The target is a Nudix hydrolase domain-containing protein from Bifidobacterium.

Target sequence: MITACRNKYDAITLYEDIANMDRTERRSSIIAVKDANRYLLYRDLGWGCDFFPNHATASSTDEDVRQLTTYFADEFGIPAKDFTLSHICVKDSEKPSAEHDGEVRYYEYTLYRASVTVMPDAWRSTEFHVGAKDCRWMTLDEMLADPVINKINHDVVAMVRDNL

Starting minibinder sequence: SKWKRDLKRILAKIFKDFYGSKYYREFERSLSPSISEDEELIEFLKEHIKFLESELAKTTDPLVKKVYKLAIRANKRRARRLERRMQ

Predicted structure:
Amino acid sequence: MITACRNKYDAITLYEDIANMDRTERRSSIIAVKDANRYLLYRDLGWGCDFFPNHATASSTDEDVRQLTTYFADEFGIPAKDFTLSHICVKDSEKPSAEHDGEVRYYEYTLYRASVTVMPDAWRSTEFHVGAKDCRWMTLDEMLADPVINKINHDVVAMVRDNL
Amino acid sequence: SKWKRDLKRILAKIFKDFYGSKYYREFERSLSPSISEDEELIEFLKEHIKFLESELAKTTDPLVKKVYKLAIRANKRRARRLERRMQ
Repeated sequence: MITACRNKYDAITLYEDIANMDRTERRSSIIAVKDANRYLLYRDLGWGCDFFPNHATASSTDEDVRQLTTYFADEFGIPAKDFTLSHICVKDSEKPSAEHDGEVRYYEYTLYRASVTVMPDAWRSTEFHVGAKDCRWMTLDEMLADPVINKINHDVVAMVRDNL
Repeated sequence: SKWKRDLKRILAKIFKDFYGSKYYREFERSLSPSISEDEELIEFLKEHIKFLESELAKTTDPLVKKVYKLAIRANKRRARRLERRMQ
């Protein structure tokens, strides 16, 4: 009898999968600041590469915009009145994790564009610091050519390329 | 907690409705005596995802909608793990 894998995958199994996935899925909001053909990145020690400003996603878009506004202003040294955040898209991604012997991890990325009305003087150099944070401007081509960025975060770079 | 009880209740209903659906019958028609357990589960998950996507489009209840979205993600995640294991 080919009675489907009912005993192997039932409502209990799906409940457990949802609970485990919810614990292991990462929801991250990405802030893209575009200046001509360049984007603002910083050296992210956790990712081990240059990456877009990012923060854990809040439970609603309104809440997320408020926390991201505070986060971006504080961490990147721009007054909140000098930029606005626009929601662009949400993309699901999955990729191997070196920390878990190549286990696939799941990410939900929410992309925002920051429209800057007054650029901080510090940002005018190609490379600069905000506190201990090492920041730099990179083009999409430069990001895709960087072997570490391309290996780890190609998905985020592609999302920005395709939607901005 | 209320969330855990609601999740279990909604998932139980989802499987009951799925077993009575055309998607489950399509899964049964796709089976052959030579199909492996992993291949069978992948085909089950494919039809279960189609069922969930169909039901998601019809529902307006935010709680039920959230559960459908989570179930779809979980099914896709498991199908991809099975596919990798077969490679």

All structures and binding outcomes described here were computed, and none was measured.

The first design, L11K/Y19W/R78E/R81D, was a far poorer predicted binder than the starting sequence, which remained the parent, the design on which changes were made. Binder L11 had nestled against target L14, Y15 and I18, and binder R78 had paired with target D17. The variant could not be placed reliably, plausibly because it put a charge on a hydrophobic patch and an acid beside an acid.

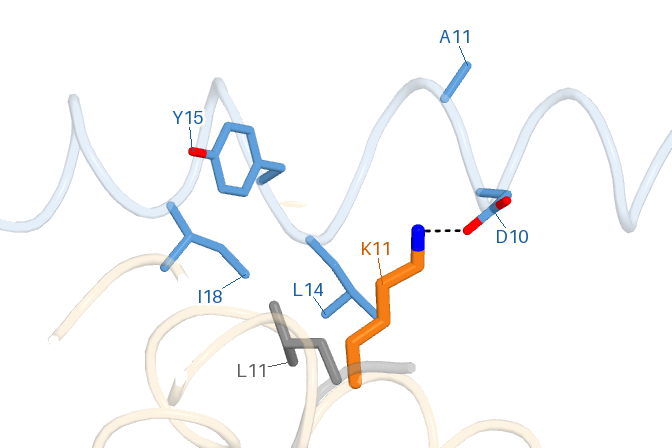
L11K near target L14, Y15 and I18, with the old side chain gray, the new one orange and target residues blue. Each close-up shows one of several predicted models, with close polar atoms joined by dashes; the description keeps to bonds found in a majority of the models.

A74V/R81Y gave a better predicted binder and became the parent. In binder helix 4, A74 had touched only target D17, whereas valine also reached L14, I18 and M21. Binder R81 had grazed target Y106, while tyrosine lay against P96 and V104. Binder R77 also gained a salt bridge to target E94. Added nonpolar packing probably helped, though either change could have been responsible.

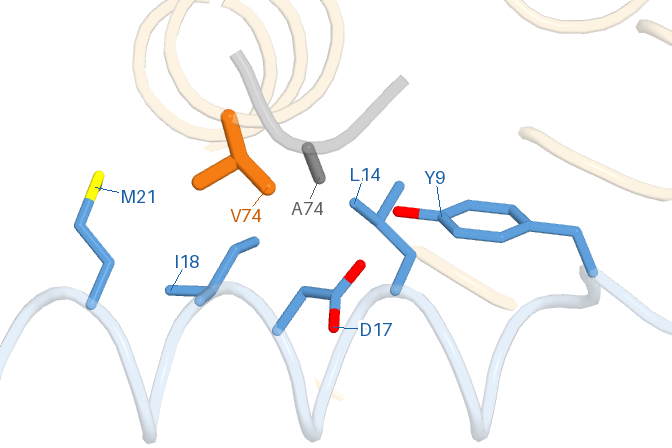
A74V among target L14, D17, I18 and M21.

L11I/F15Y/E37D/Y81R was a poorer predicted binder than this new parent. The tyrosine at binder position 15 added hydrogen bonds to the backbone of target Y9 and D10, but restoring R81 gave up the packing on target P96 and V104. The binder shifted, and its R73 lost salt bridges to target E25, D92 and E108. These losses may have outweighed the gains.

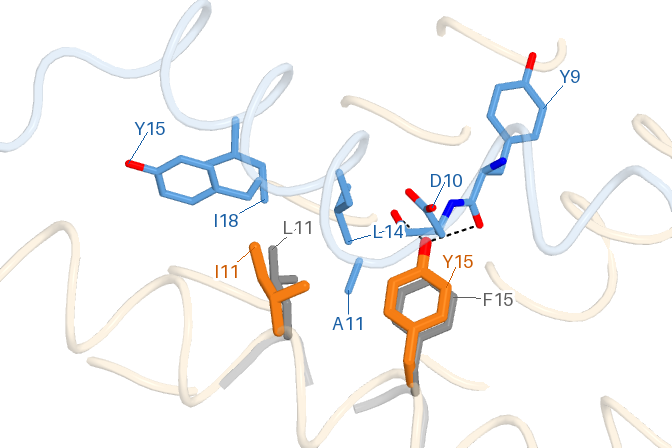
F15Y and L11I near target Y9, D10 and L14, with the old binder overlaid on the new pose.

I35A/L70Y/V74I/R80P also made a poorer predicted binder. Binder Y70 reached beyond target I18 to hydrogen-bond with D22, E25 and R27, and binder I74 kept valine's partners. However, the binder moved, its loop residue 35 lost a backbone hydrogen bond to target R6, and position 80 lost its salt bridge to target E94. Proline may also have strained helix 4.

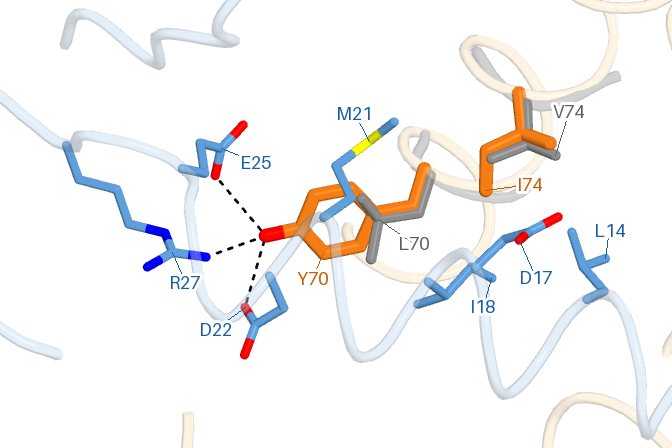
V74I and L70Y near target I18, M21, D22 and E25, with the old binder overlaid on the new pose.

With F44L/H48F, the design was a far poorer predicted binder. In binder helix 3, F44 had rested on target Y9, and H48 had only brushed target L14. No dependable complex emerged, so the loss of aromatic packing on Y9 is only a possible explanation.

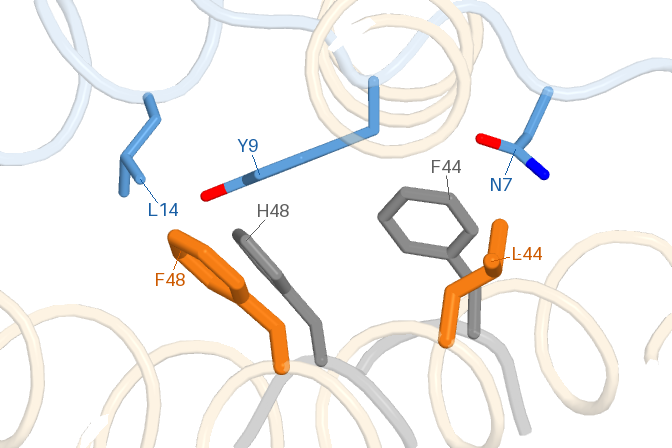
F44L and H48F near target Y9 and L14, superimposed on the parent's pose.

Y19V/I35D/V74R/R77E was a much poorer predicted binder, with no trustworthy placement. In the parent, binder R77 had formed salt bridges with target E25, D92 and E94 and hydrogen bonds with the backbone of S93 and Y107. Glutamate would probably be repelled there, while arginine at binder position 74 would crowd a largely hydrophobic site.

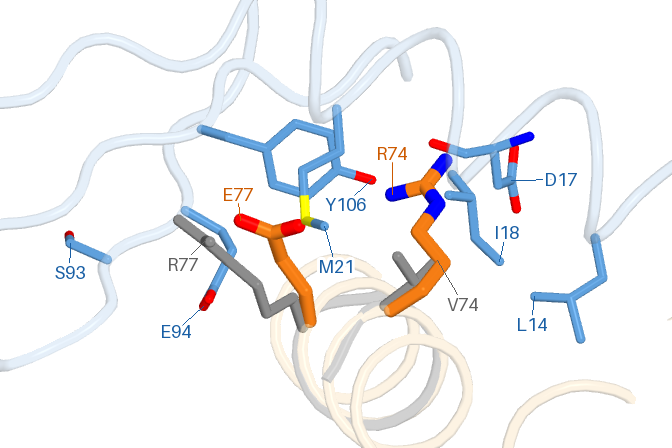
R77E and V74R near target I18, M21 and E94, superimposed on the parent's pose.

R77M/Y81V yielded a poorer predicted binder. Of arginine's partners, binder M77 kept only target M21, and binder V81 did not reach target P96 or V104. As the binder shifted, its R80 and R84 also lost bonds to target E94. Methionine can mimic arginine's long nonpolar stem, but the charged tip seems to have mattered here.

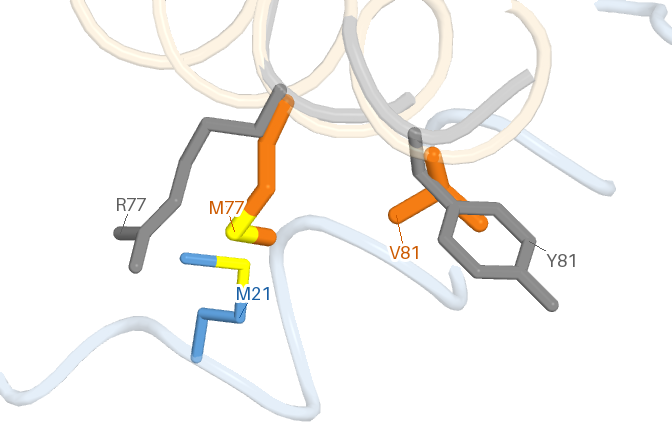
R77M and Y81V with target M21, the old binder overlaid on the new pose.

Next came Y19K/F44Q, a poorer predicted binder than the parent. Binder Y19 had little contact to lose, but F44 had packed against target Y9, which glutamine merely skimmed. Elsewhere, binder R77 lost its contacts with target M21, E25 and D92. A flexible polar side chain was probably a weak substitute for the ring at position 44.

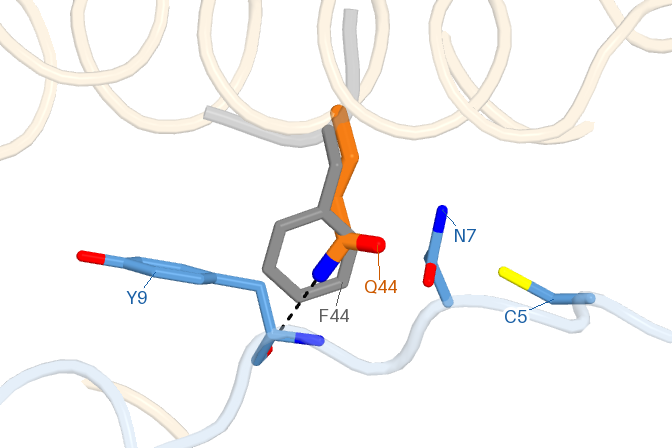
F44Q beside target C5, N7 and Y9.

I35K/R84Y produced a far poorer predicted binder whose position on the target was uncertain. Binder R84 had held target E94 through a salt bridge and a hydrogen bond to its backbone, and tyrosine cannot supply that charge. The loop change may also have disturbed the bond from binder I35's backbone to target R6.

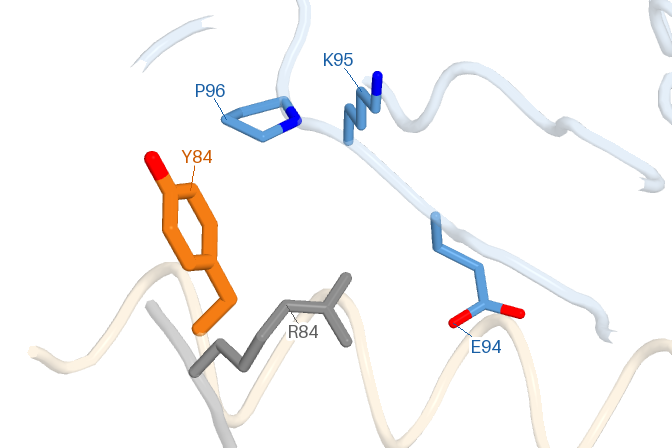
R84Y near target E94, K95 and P96, superimposed on the parent's pose.

F15I/N75L was likewise a much poorer predicted binder. Binder F15 had spread across target Y9, D10, A11 and L14, and binder N75 had hydrogen-bonded to that same Y9. Isoleucine offers less surface and leucine's side chain cannot make the bond, so both may have loosened this region, although there was no reliable complex to inspect.

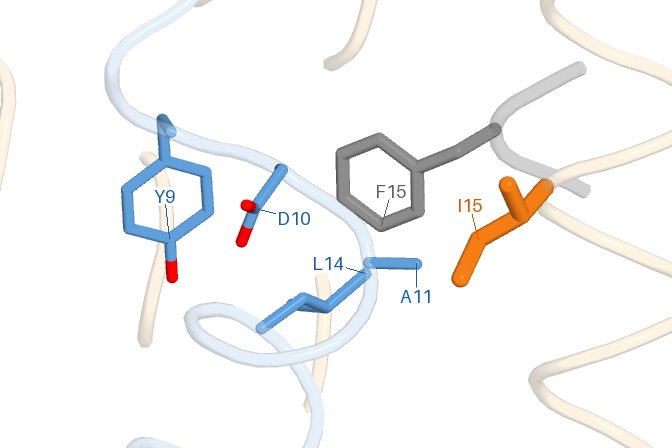
F15I beside target Y9, D10, A11 and L14.

The pair L70V/R77Y gave a poorer predicted binder. Binder V70 kept target I18 and added M21. Binder Y77 lay against target E94 and Y106 but made none of arginine's salt bridges, and binder Y81 came away from target P96 and V104. As with methionine, packing at position 77 apparently did not replace charge.

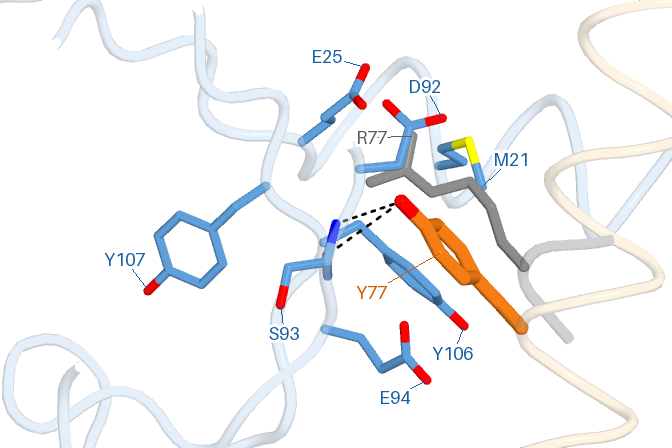
R77Y among target E25, D92, E94 and Y106.

K8I/E40D was a far poorer predicted binder and could not be positioned with confidence. Binder K8 had leaned on target Y15. Binder E40 had formed a salt bridge with target R6 and hydrogen bonds to the backbone of R6 and N7. Aspartate keeps the charge but is a carbon shorter, so it may have fallen short of these partners.

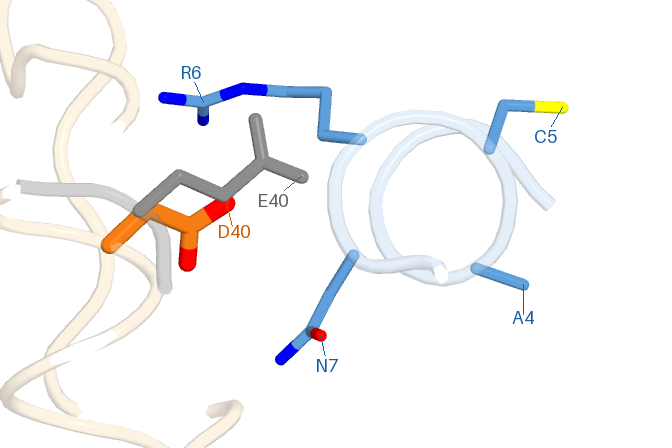
E40D beside target C5, R6 and N7.

E40R/Y68L/N75L/R80K also came out as a far poorer predicted binder with no settled placement. Binder Y68 had made no lasting target contact, and R80K preserved charge. The likelier culprits were a positive charge at binder position 40, facing target R6, and the removal of binder N75's hydrogen bond to target Y9.

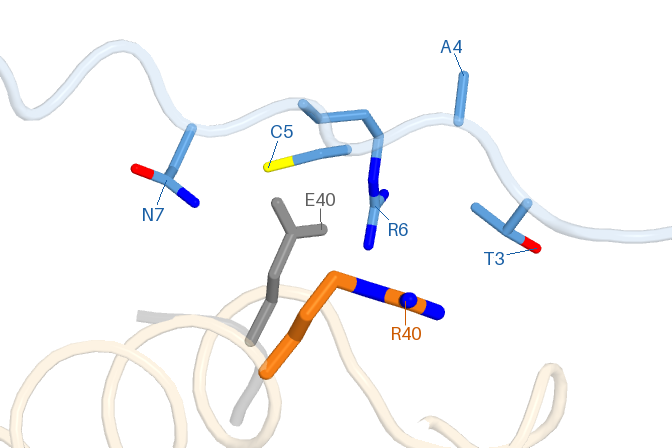
E40R near target C5, R6 and N7, superimposed on the parent's pose.

S32Q/F44I made a poorer predicted binder. Binder loop residue 32 lost only a glancing contact with target T3, and binder I44 still met target Y9. The contacts do not explain this result, though a flat ring may fit Y9 better than a branched chain.

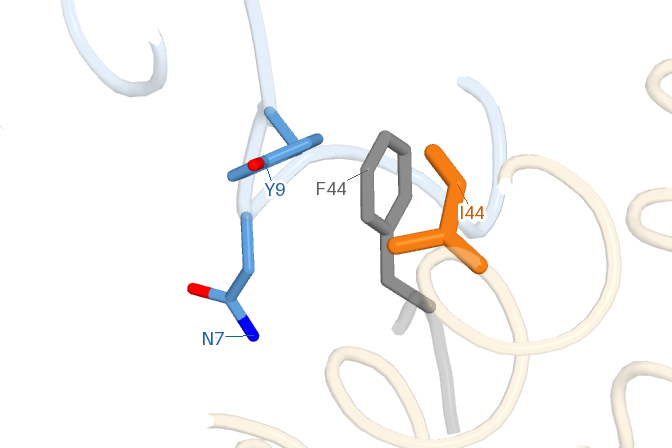
F44I beside target N7 and Y9.

K4E/L7I/H48L/R78I was a far better predicted binder and became the parent. In binder helix 1, E4 settled onto target Y15, which lysine had only grazed, while I7 kept Y15 but let go of target I18. Binder L48 scarcely met the target. Binder I78 packed against target D17, replacing arginine's salt bridge to it and contact with Y9, and binder A71 gained target L14. These modest differences do not account for so large a gain. Better packing within the binder is possible, but no single change can be credited.

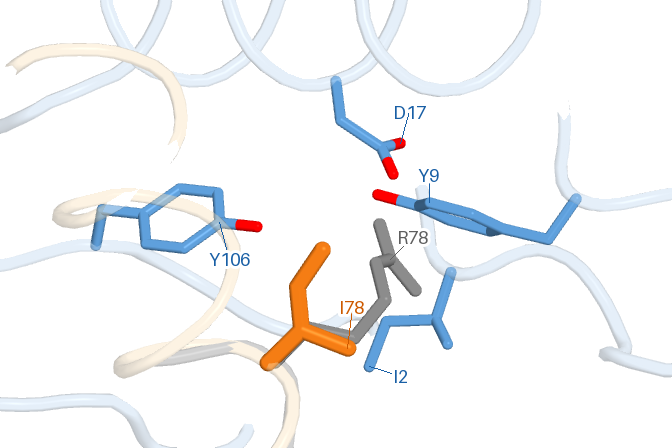
R78I near target Y9, D17 and Y106.

Against that parent, I7L/E37D/V74A/N75L was a far poorer predicted binder. Binder L7 regained target I18, but A74 lost target D17, and L75 traded the hydrogen bond to target Y9 for packing on Y9 and L14. The binder moved, and its F44 parted from target Y9. Every design containing N75L had fared badly, suggesting that the bond mattered, although that change never came alone.

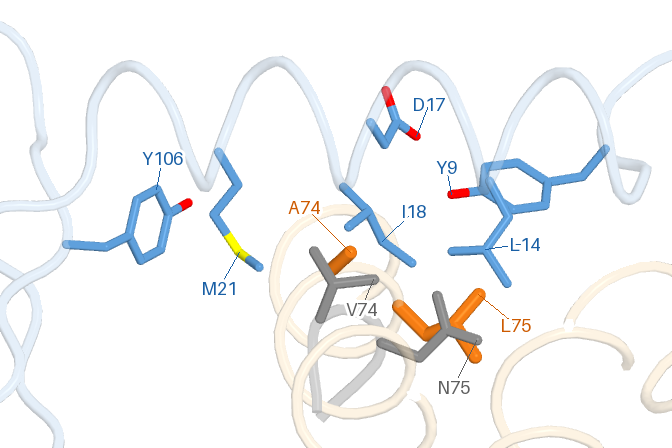
V74A and N75L near target Y9, L14, D17 and M21.

L11F/I78V proved a much poorer predicted binder. Binder F11 kept target A11, L14 and Y15 and added I18, while the shorter V78 lost its hold on target D17. The ring may have been too bulky or the valine too small, but the contacts alone do not explain the size of the drop.

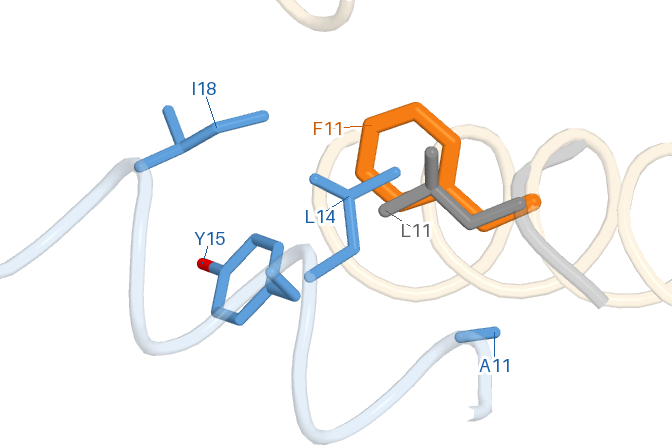
L11F among target A11, L14, Y15 and I18.

L41F/L70A/A71Q/V74N gave a far poorer predicted binder that lacked a credible bound pose. Binder L41, L70 and A71 had rested on target Y9, I18 and L14, respectively, and binder V74 on target D17 and M21. Resizing these side chains and introducing polar amides probably spoiled a close, mostly hydrophobic fit.

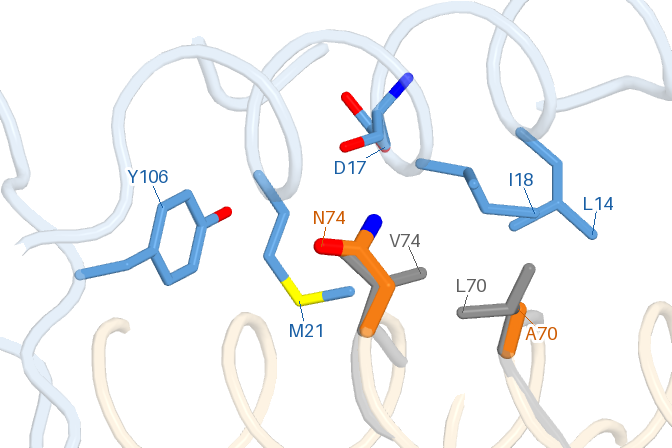
V74N and L70A near target D17, I18 and M21, superimposed on the parent's pose.

The best design overall combined A74V/R81Y with K4E/L7I/H48L/R78I and was a far better predicted binder than the start, with a confidently modelled interface.

Final sequence: SKWERDIKRILAKIFKDFYGSKYYREFERSLSPSISEDEELIEFLKELIKFLESELAKTTDPLVKKVYKLAIRVNKRIARYLERRMQ

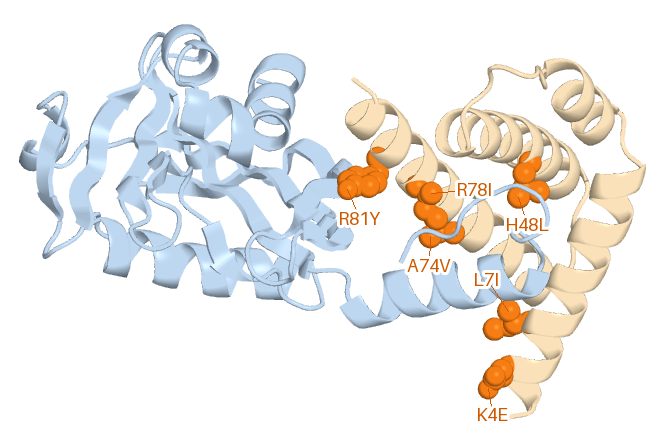
The whole final complex, with the target pale blue, the binder pale orange and side chains that differ from the start as orange spheres.

The predictions favor a binder with a fitted hydrophobic center. Binder L11, F15, L70, A71 and V74 covered the target's helical face from A11 to M21, with I78 against target D17 and Y81 over target P96 and V104. Around target Y9, they favor an aromatic ring at binder position 44 and a hydrogen-bonding asparagine at 75. At the flanks, they favor complementary charge: binder E40 for target R6, and binder arginines at 73, 77, 80 and 84 for the acidic patch of target E25, D92, E94 and E108. Because changes came in groups, these preferences remain inferences. They argue against charged or polar side chains at binder positions 11, 71 and 74, shortening or reversing E40, and removing the charge at 77 or the rings at 44 and 81.